Engineer: An arginine reaches out from a strand of our target, an HNH endonuclease domain protein, toward a helical minibinder of 78 residues.

The target sequence is MENEIWKDVVGLEGFYKVSNLGRVLNANTKKIRKLVKDKDGYYQLVLMKNGKRVYPKVHRLVAEAFLKNPDLLPVVNHKNENKTDNRPENLEWCTTEYNNSYGSRVRGVLQFNLDGSLVKKYQSISSAAKENKMDIKTLYRWCQKVGGIGCGYKWYFEDEMIGG

The starting binder is SSEEMRAKLEKILEGNEFKEEVLEELMGMFEEIANASEDDRETLMQLAKAILANYFDDDKLTDEEVDRILKEFEEAFQ

Folding the sequences together gives this model.
């Protein structure tokens, strides 16, 4: 038997519990609640809160119960990109921007001097923005212009330079 | 219609100890599905199936009641 640990669903203490394996139970009857995949592939379910139906995502319930969020980050990301793997070790609190650029959505970024010499290749726009202390949206716009000039450099998405 | 669905559910749930609770929940779900966009309707139907399964597991519906209710929902939105 796996070591399944159960904690209260945050905000529904005494009514539901969530486990480190991504299961949810009715705390009174001890019966497991049925999970459903949403259109994006995330697990969700129906729970009752104050007499009203709510449709929470399982990964958020797990993260709220098992992971601290001192910076009050708004989004939960799946580290291995498997949307059905809701174990706490696969989850992290993050910003919307980080989540949107994570994994298969991540595009390489190239930084060039104005003279055309390469300065550095970054694995993502997020990492390029962090290292250069830039706003991600601003850097994204420069990359979209194909060689947009910002902070004294030219910025490209790597995938727009391949083949050419 | 909601009126027709309510009548069908009341008949299915006749004699059920939890009729009032279950009926209210199912009518709320029916109306939510009826008003949903096409993109959201399938997910809401799956959530309705989950509600029925949860009621069965909680001993508030029999398997026959679940099957009959599910049939009515599927026919209403076909």
């Amino acid at each position: 038997m796996e070591n399944e640990i159960w904690k209260d669903v945050v905000g529904l203490e005494g009514f539901y519990k969530v486990s480190n394996l991504g299961r949810v139970l009715n705390a009174n009857t001890k019966k497991i609640r049925k999970l459903v995949k949403d259109k994006d592939g995330y697990y969700q379910l129906v729970l009752m809160k104050n007499g009203k139906r709510v449709y929470p995502k399982v990964h958020r319930l797990v993260a709220e119960a098992f992971l601290k969020n001192p910076d009050l980050l708004p989004v939960v990301n799946h580290k291995n990109e498997n949307k059905t793997d809701n174990r706490p070790e696969n989850l992290e609190w993050c910003t919307t921007e980080y989540n949107n650029s994570y994994g298969s959505r991540v595009r390489g970024v190239l930084q060039f001097n104005l003279d055309g010499s390469l300065v550095k290749k970054y694995q993502s726009i997020s990492s390029a923005a962090k290292e250069n202390k830039m706003d991600i949206k601003t850097l994204y716009r420069w990359c979209q212009k194909v060689g947009g000039i910002g902070c004294g450099y030219k910025w490209y998405f790597e995938d727009e330079m391949i083949g050419g | 219609s909601s009126e027709e669905m309510r009548a069908k559910l009341e008949k299915i749930l006749e004699g059920n100890e939890f009729k009032e609770e279950v009926l209210e929940e199912l009518m709320g779900m029916f109306e939510e599905i009826a008003n949903a966009s096409e993109d959201d309707r399938e997910t809401l139907m799956q959530l309705a199936k989950a509600i029925l399964a949860n009621y069965f597991d909680d001993d508030k519906l029999t398997d026959e009641e679940v099957d009959r209710i599910l049939k009515e929902f599927e026919e209403a939105f076909q």

How do they meet?

Analyst: That arginine is R53. Binder helix 2 faces it and the target's Y55, while helix 3 lies across the target's V36 and V46 and extends to its R33 loop. All structures and binding effects here come from computation, and none is an experimental measurement. Each design is compared with the parent sequence, meaning the best binder so far.

Engineer: What does E to N at position 25 of the binder do?

Analyst: It ranks far worse. In helix 2, E25 lies against the target's R53, forming a salt bridge and a backbone hydrogen bond. With N25, no reliable arrangement of the complex emerges. The shorter, neutral side chain probably cannot hold the arginine in the same way.

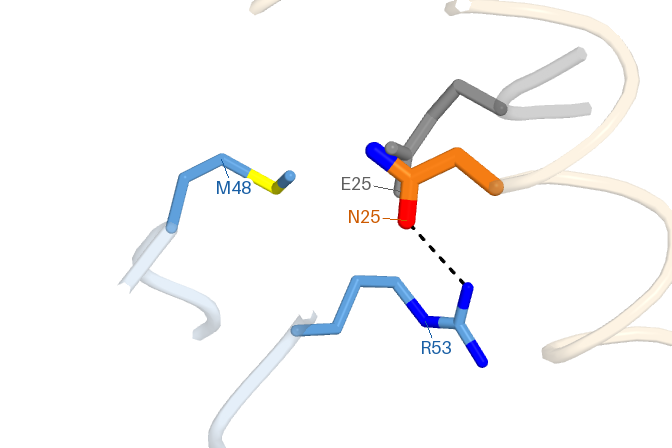
E to N at position 25, with the old side chain in gray, the new one in orange, and target M48 and R53 in blue. Each close-up shows one of several predicted models, with close polar atoms joined by dashes; the text goes by what most predictions agree on, which may be fewer bonds.

Engineer: And next door, E to K at position 24?

Analyst: Predicted binding is much weaker. E24 has no lasting contact with the target, yet with K24 the binder's placement becomes uncertain. The contacts do not explain this.

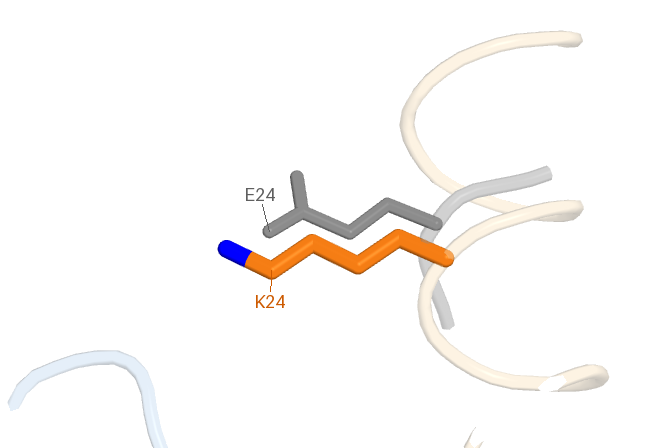
E to K at position 24, with no target residue near enough to show.

Engineer: How about E to W at position 32?

Analyst: That design ranks far worse. E32, further along helix 2, forms a salt bridge with the target's R53, and both touches and hydrogen-bonds to its Y55. W32 yields no dependable complex, plausibly because a bulky, neutral ring cannot reproduce that polar pairing.

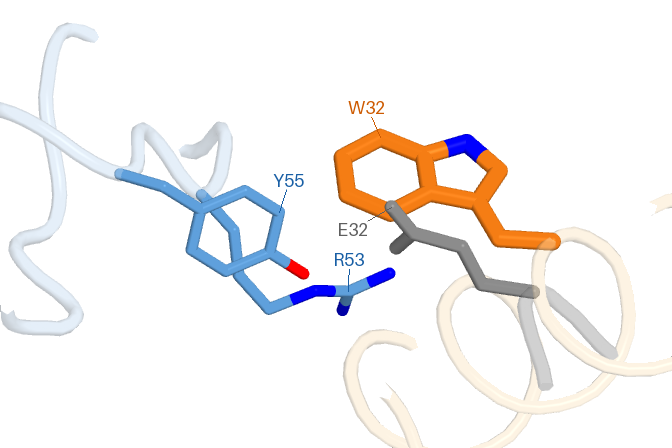
E to W at position 32, overlaid on the parent's pose beside target R53 and Y55.

Engineer: What follows from E to D at position 20?

Analyst: The replacement is predicted to weaken binding. Neither acid at this helix 2 position steadily touches the target, but binder E25 loses its salt bridge to target R53, and binder L44 leaves target Y55. Aspartate suits helices less well, so a shift in the helix is one possible cause.

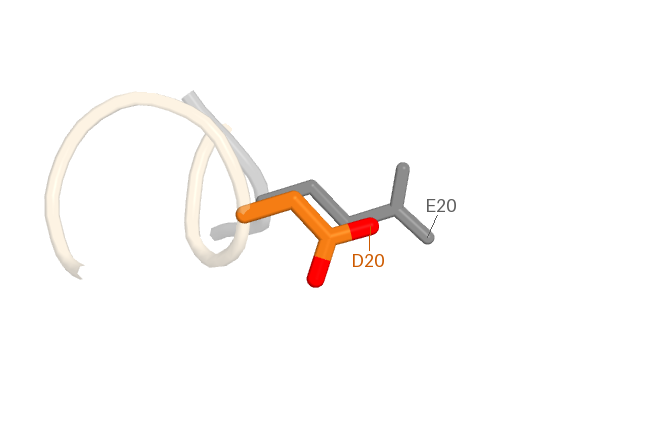
E to D at position 20, with no target residue within drawing range.

Engineer: In helix 3, what about I to L at position 51?

Analyst: It ranks far better and becomes the parent sequence. I51 rests against the target's V46, whereas L51 only grazes V46 and R53. The gains lie elsewhere: binder E25 meets target M48, binder L47 reaches V46, and binder D58 hydrogen-bonds to target N26. Meanwhile the binder's G28 loses its backbone hydrogen bond to R53, and its L44 parts from target Y55. Leucine branches further from the backbone, which may let the helices settle more favorably.

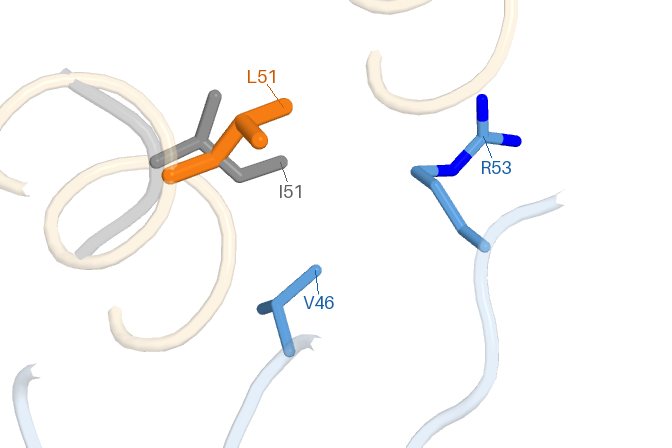
I to L at position 51, near target V46 and R53.

Engineer: With L51 in place, how does N to Q at position 54 fare?

Analyst: Predicted binding is weaker. N54, in helix 3, leans on the target's R33 and hydrogen-bonds to the backbone of its K34. Q54 still meets R33 but bonds to the backbone of target V46 instead. Binder L47 loses V46, and binder D58 loses its hydrogen bonds to target N26 and T29. The longer amide seems to disturb the surrounding fit.

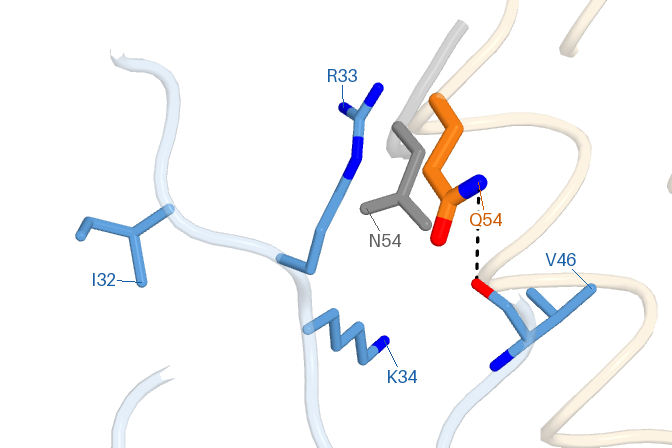
N to Q at position 54, with target I32, R33, K34 and V46.

Engineer: What happens with E to K at position 25?

Analyst: This ranks far worse. E25 now touches the target's M48 besides bonding to its R53, and with K25 the binder has no trustworthy placement. A positive charge beside arginine likely turns attraction into repulsion.

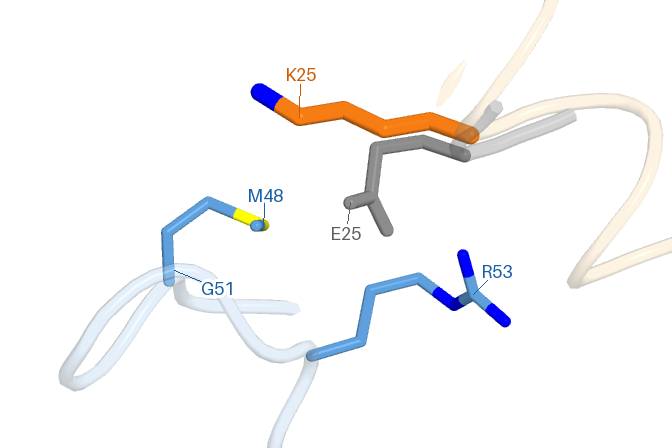
E to K at position 25, beside target M48, G51 and R53.

Engineer: And A to L at position 50?

Analyst: It is predicted to weaken binding greatly. A50, in helix 3, sits against the target's K34, while L50 meets its V36, Q44, L45 and V46. Elsewhere, binder E25 loses its backbone hydrogen bond to target R53, binder M29 leaves that arginine, and binder D58 loses its bond to target T29. The added bulk appears to lever the binder out of position.

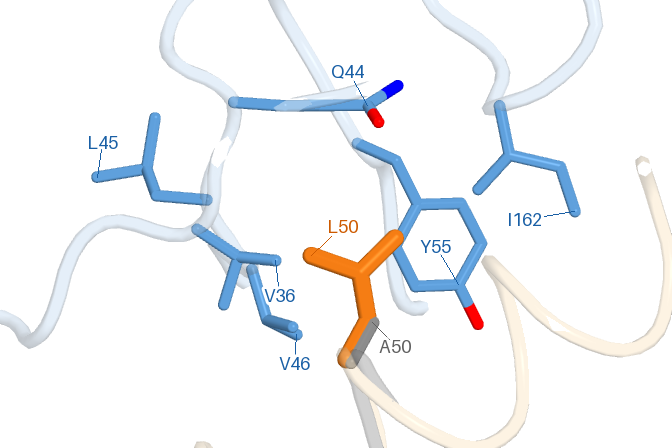
A to L at position 50, with the old binder overlaid on the new pose near target V36, Q44, L45, V46 and Y55.

Engineer: What does E to I at position 32 give?

Analyst: Much weaker predicted binding. E32 links the target's R53 and Y55, and I32 leaves the complex unresolved. Isoleucine fares like tryptophan, which suggests that losing the carboxylate matters more than the size of its substitute.

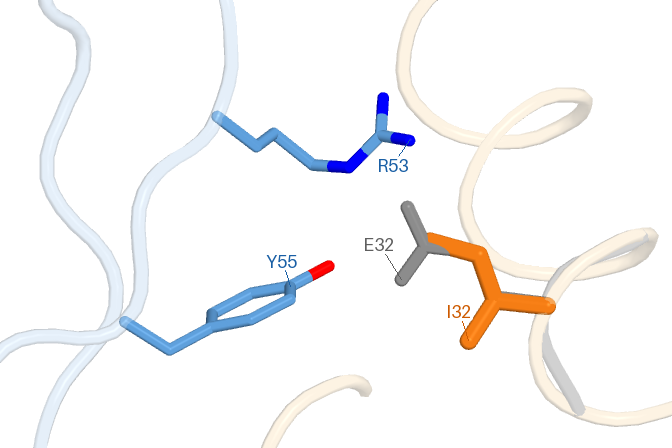
E to I at position 32, superimposed on the parent's pose with target R53 and Y55.

Engineer: How about N to E at position 54?

Analyst: The design ranks far worse. E54 stays against the target's R33, adding a salt bridge to it and a hydrogen bond to target Y16, but the bond to the K34 backbone disappears. Binder E24 and E25 gain salt bridges to target K52, while binder M29, L47 and D58 lose links to target R53, V46 and T29, respectively. As with glutamine, the longer side chain apparently shifts the interface, and new charge pairs do not compensate.

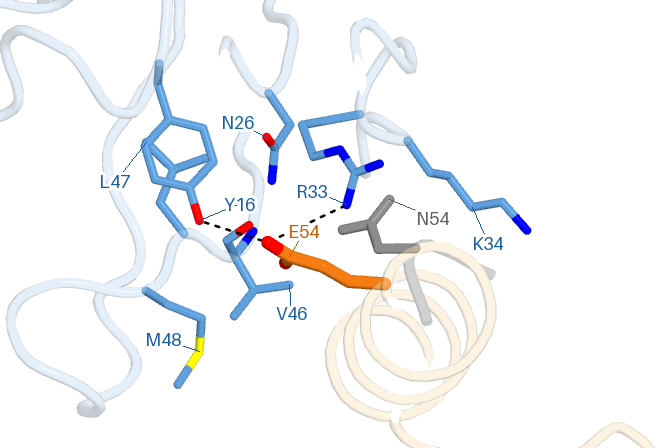
N to E at position 54, among target residues including Y16, N26, R33 and K34.

Engineer: What about L to Y at position 47?

Analyst: Predicted binding is far weaker. From helix 3, L47 nestles among the target's V36, Q44, L45, V46 and Y55. Y47 gains a hydrogen bond to Q44 but loses L45 and V46, and binder M29 comes away from Y55. This largely nonpolar patch seems to fit leucine better than a long ring with a polar tip.

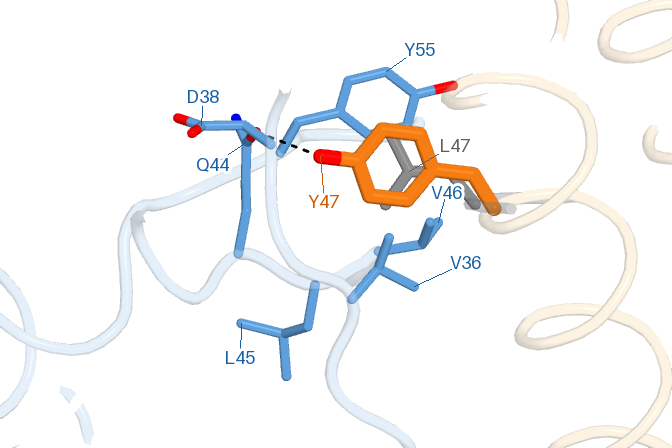
L to Y at position 47, with target V36, D38, Q44, L45, V46 and Y55.

Engineer: On the parent sequence carrying L51, what does E to K at position 24 do?

Analyst: It ranks better, so the parent sequence now carries K24 and L51. Both E24 and K24 merely brush the target's R53, and binder L47 loses contact with target V46, so the contacts leave the gain unexplained. The same replacement ranks far worse alongside I51, showing that its predicted effect depends on the rest of the sequence.

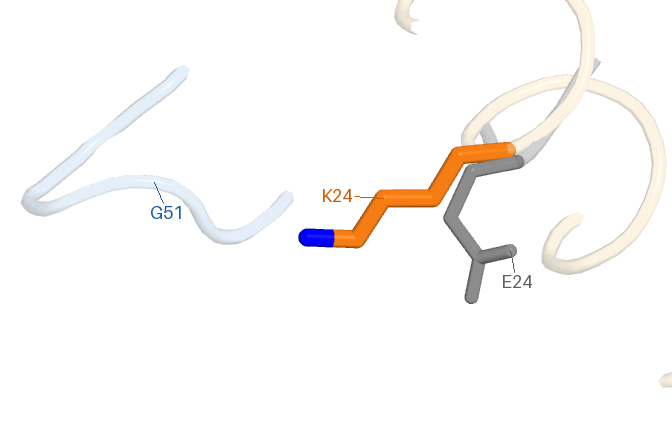
E to K at position 24, near target G51.

Engineer: From there, how does L to V at position 51 fare?

Analyst: It is predicted to weaken binding sharply. In this parent sequence L51 rests against the target's V46, and V51 gives no credible docking. Valine is shorter and, like isoleucine, branches next to the backbone, so leucine's shape may be what counts.

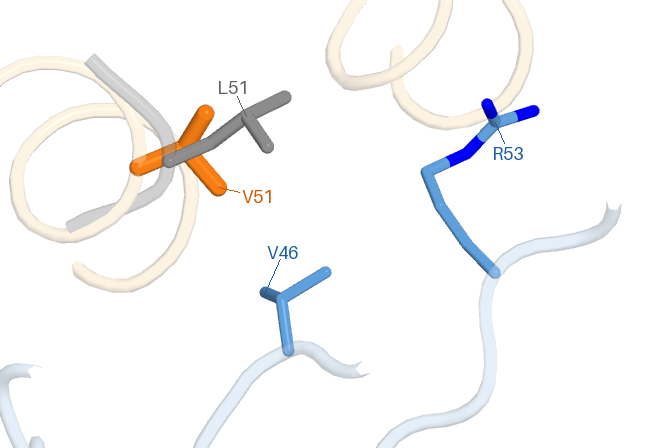
L to V at position 51, beside target V46 and R53.

Engineer: And M to D at position 29?

Analyst: That ranks far worse. M29, in helix 2, lies across the target's R53 and Y55. D29 forms a salt bridge with R53, but binder E32 loses its hold on both residues. Binder L47 and N54 gain contacts with target V46, without rescuing the design. Aspartate may compete with E32 for the arginine while removing useful nonpolar surface.

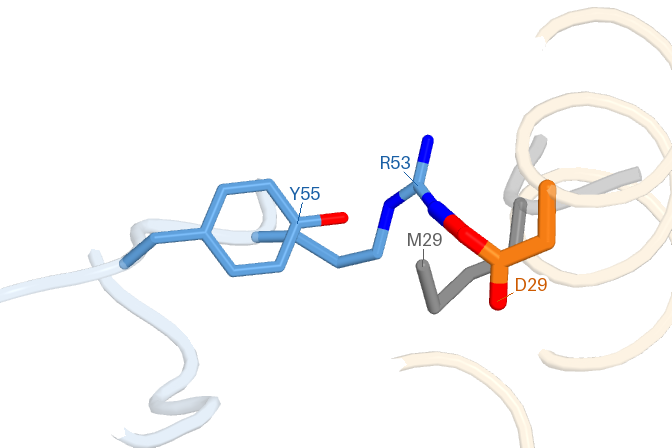
M to D at position 29, with target R53 and Y55.

Engineer: With K24 present, what comes of A to L at position 50?

Analyst: Predicted binding is again much weaker. A50 fits against the target's K34, and this time L50 leaves the binder's position in doubt. Both leucine designs suggest that there is little room here.

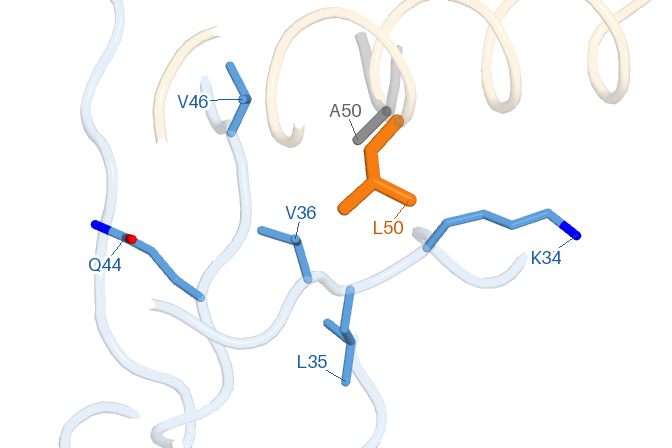
A to L at position 50, with target K34, L35, V36, Q44 and V46.

Engineer: And E to K at position 25 on this parent sequence?

Analyst: It too ranks far worse. E25 touches the target's M48 and pairs with its R53, whereas K25 produces no convincing complex. Together with the asparagine design, this points to a need for negative charge.

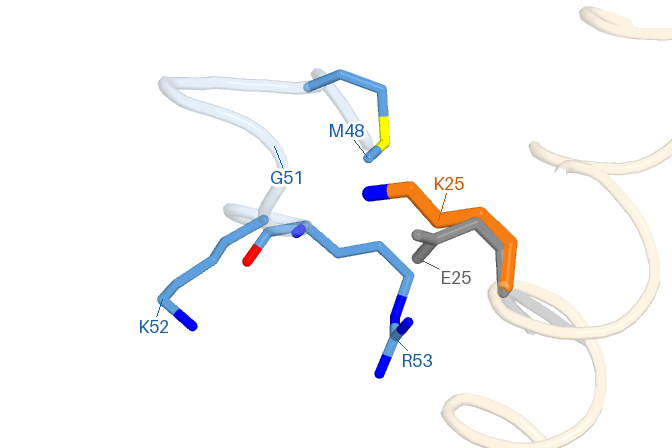
E to K at position 25, overlaid on the parent's pose with target M48, G51, K52 and R53.

Engineer: Which design is best overall?

Analyst: The one combining I to L at position 51 with E to K at position 24. It ranks far better than the start, and its interface is predicted with confidence.

Its sequence is SSEEMRAKLEKILEGNEFKEEVLKELMGMFEEIANASEDDRETLMQLAKALLANYFDDDKLTDEEVDRILKEFEEAFQ

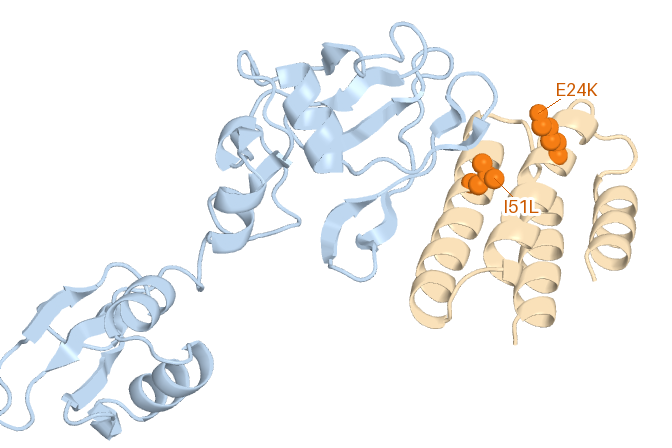
The final complex, with the target in pale blue, the binder in pale orange, and the changed side chains, K24 and L51, as orange spheres.

Engineer: What does this target want from a binder?

Analyst: On binder helix 2, the predictions favor glutamates at positions 25 and 32 around the target's R53, with a flexible, nonpolar M29 covering that arginine and target Y55. On helix 3, they favor leucine at 47 in the patch between target V36 and Y55, leucine at 51 against target V46, a small alanine at 50, and the short amide of N54 bonded to the target's K34 backbone. Binder D40 and D58 pair with target K39 and R33, though no replacement tests them. Binder K24 is favored alongside L51, but not I51.

The predictions argue against removing either glutamate, putting aspartate at 29 or 20, enlarging 47 or 50, lengthening 54, or branching close to the backbone at 51. A new local contact tends not to pay when it displaces the contacts around it.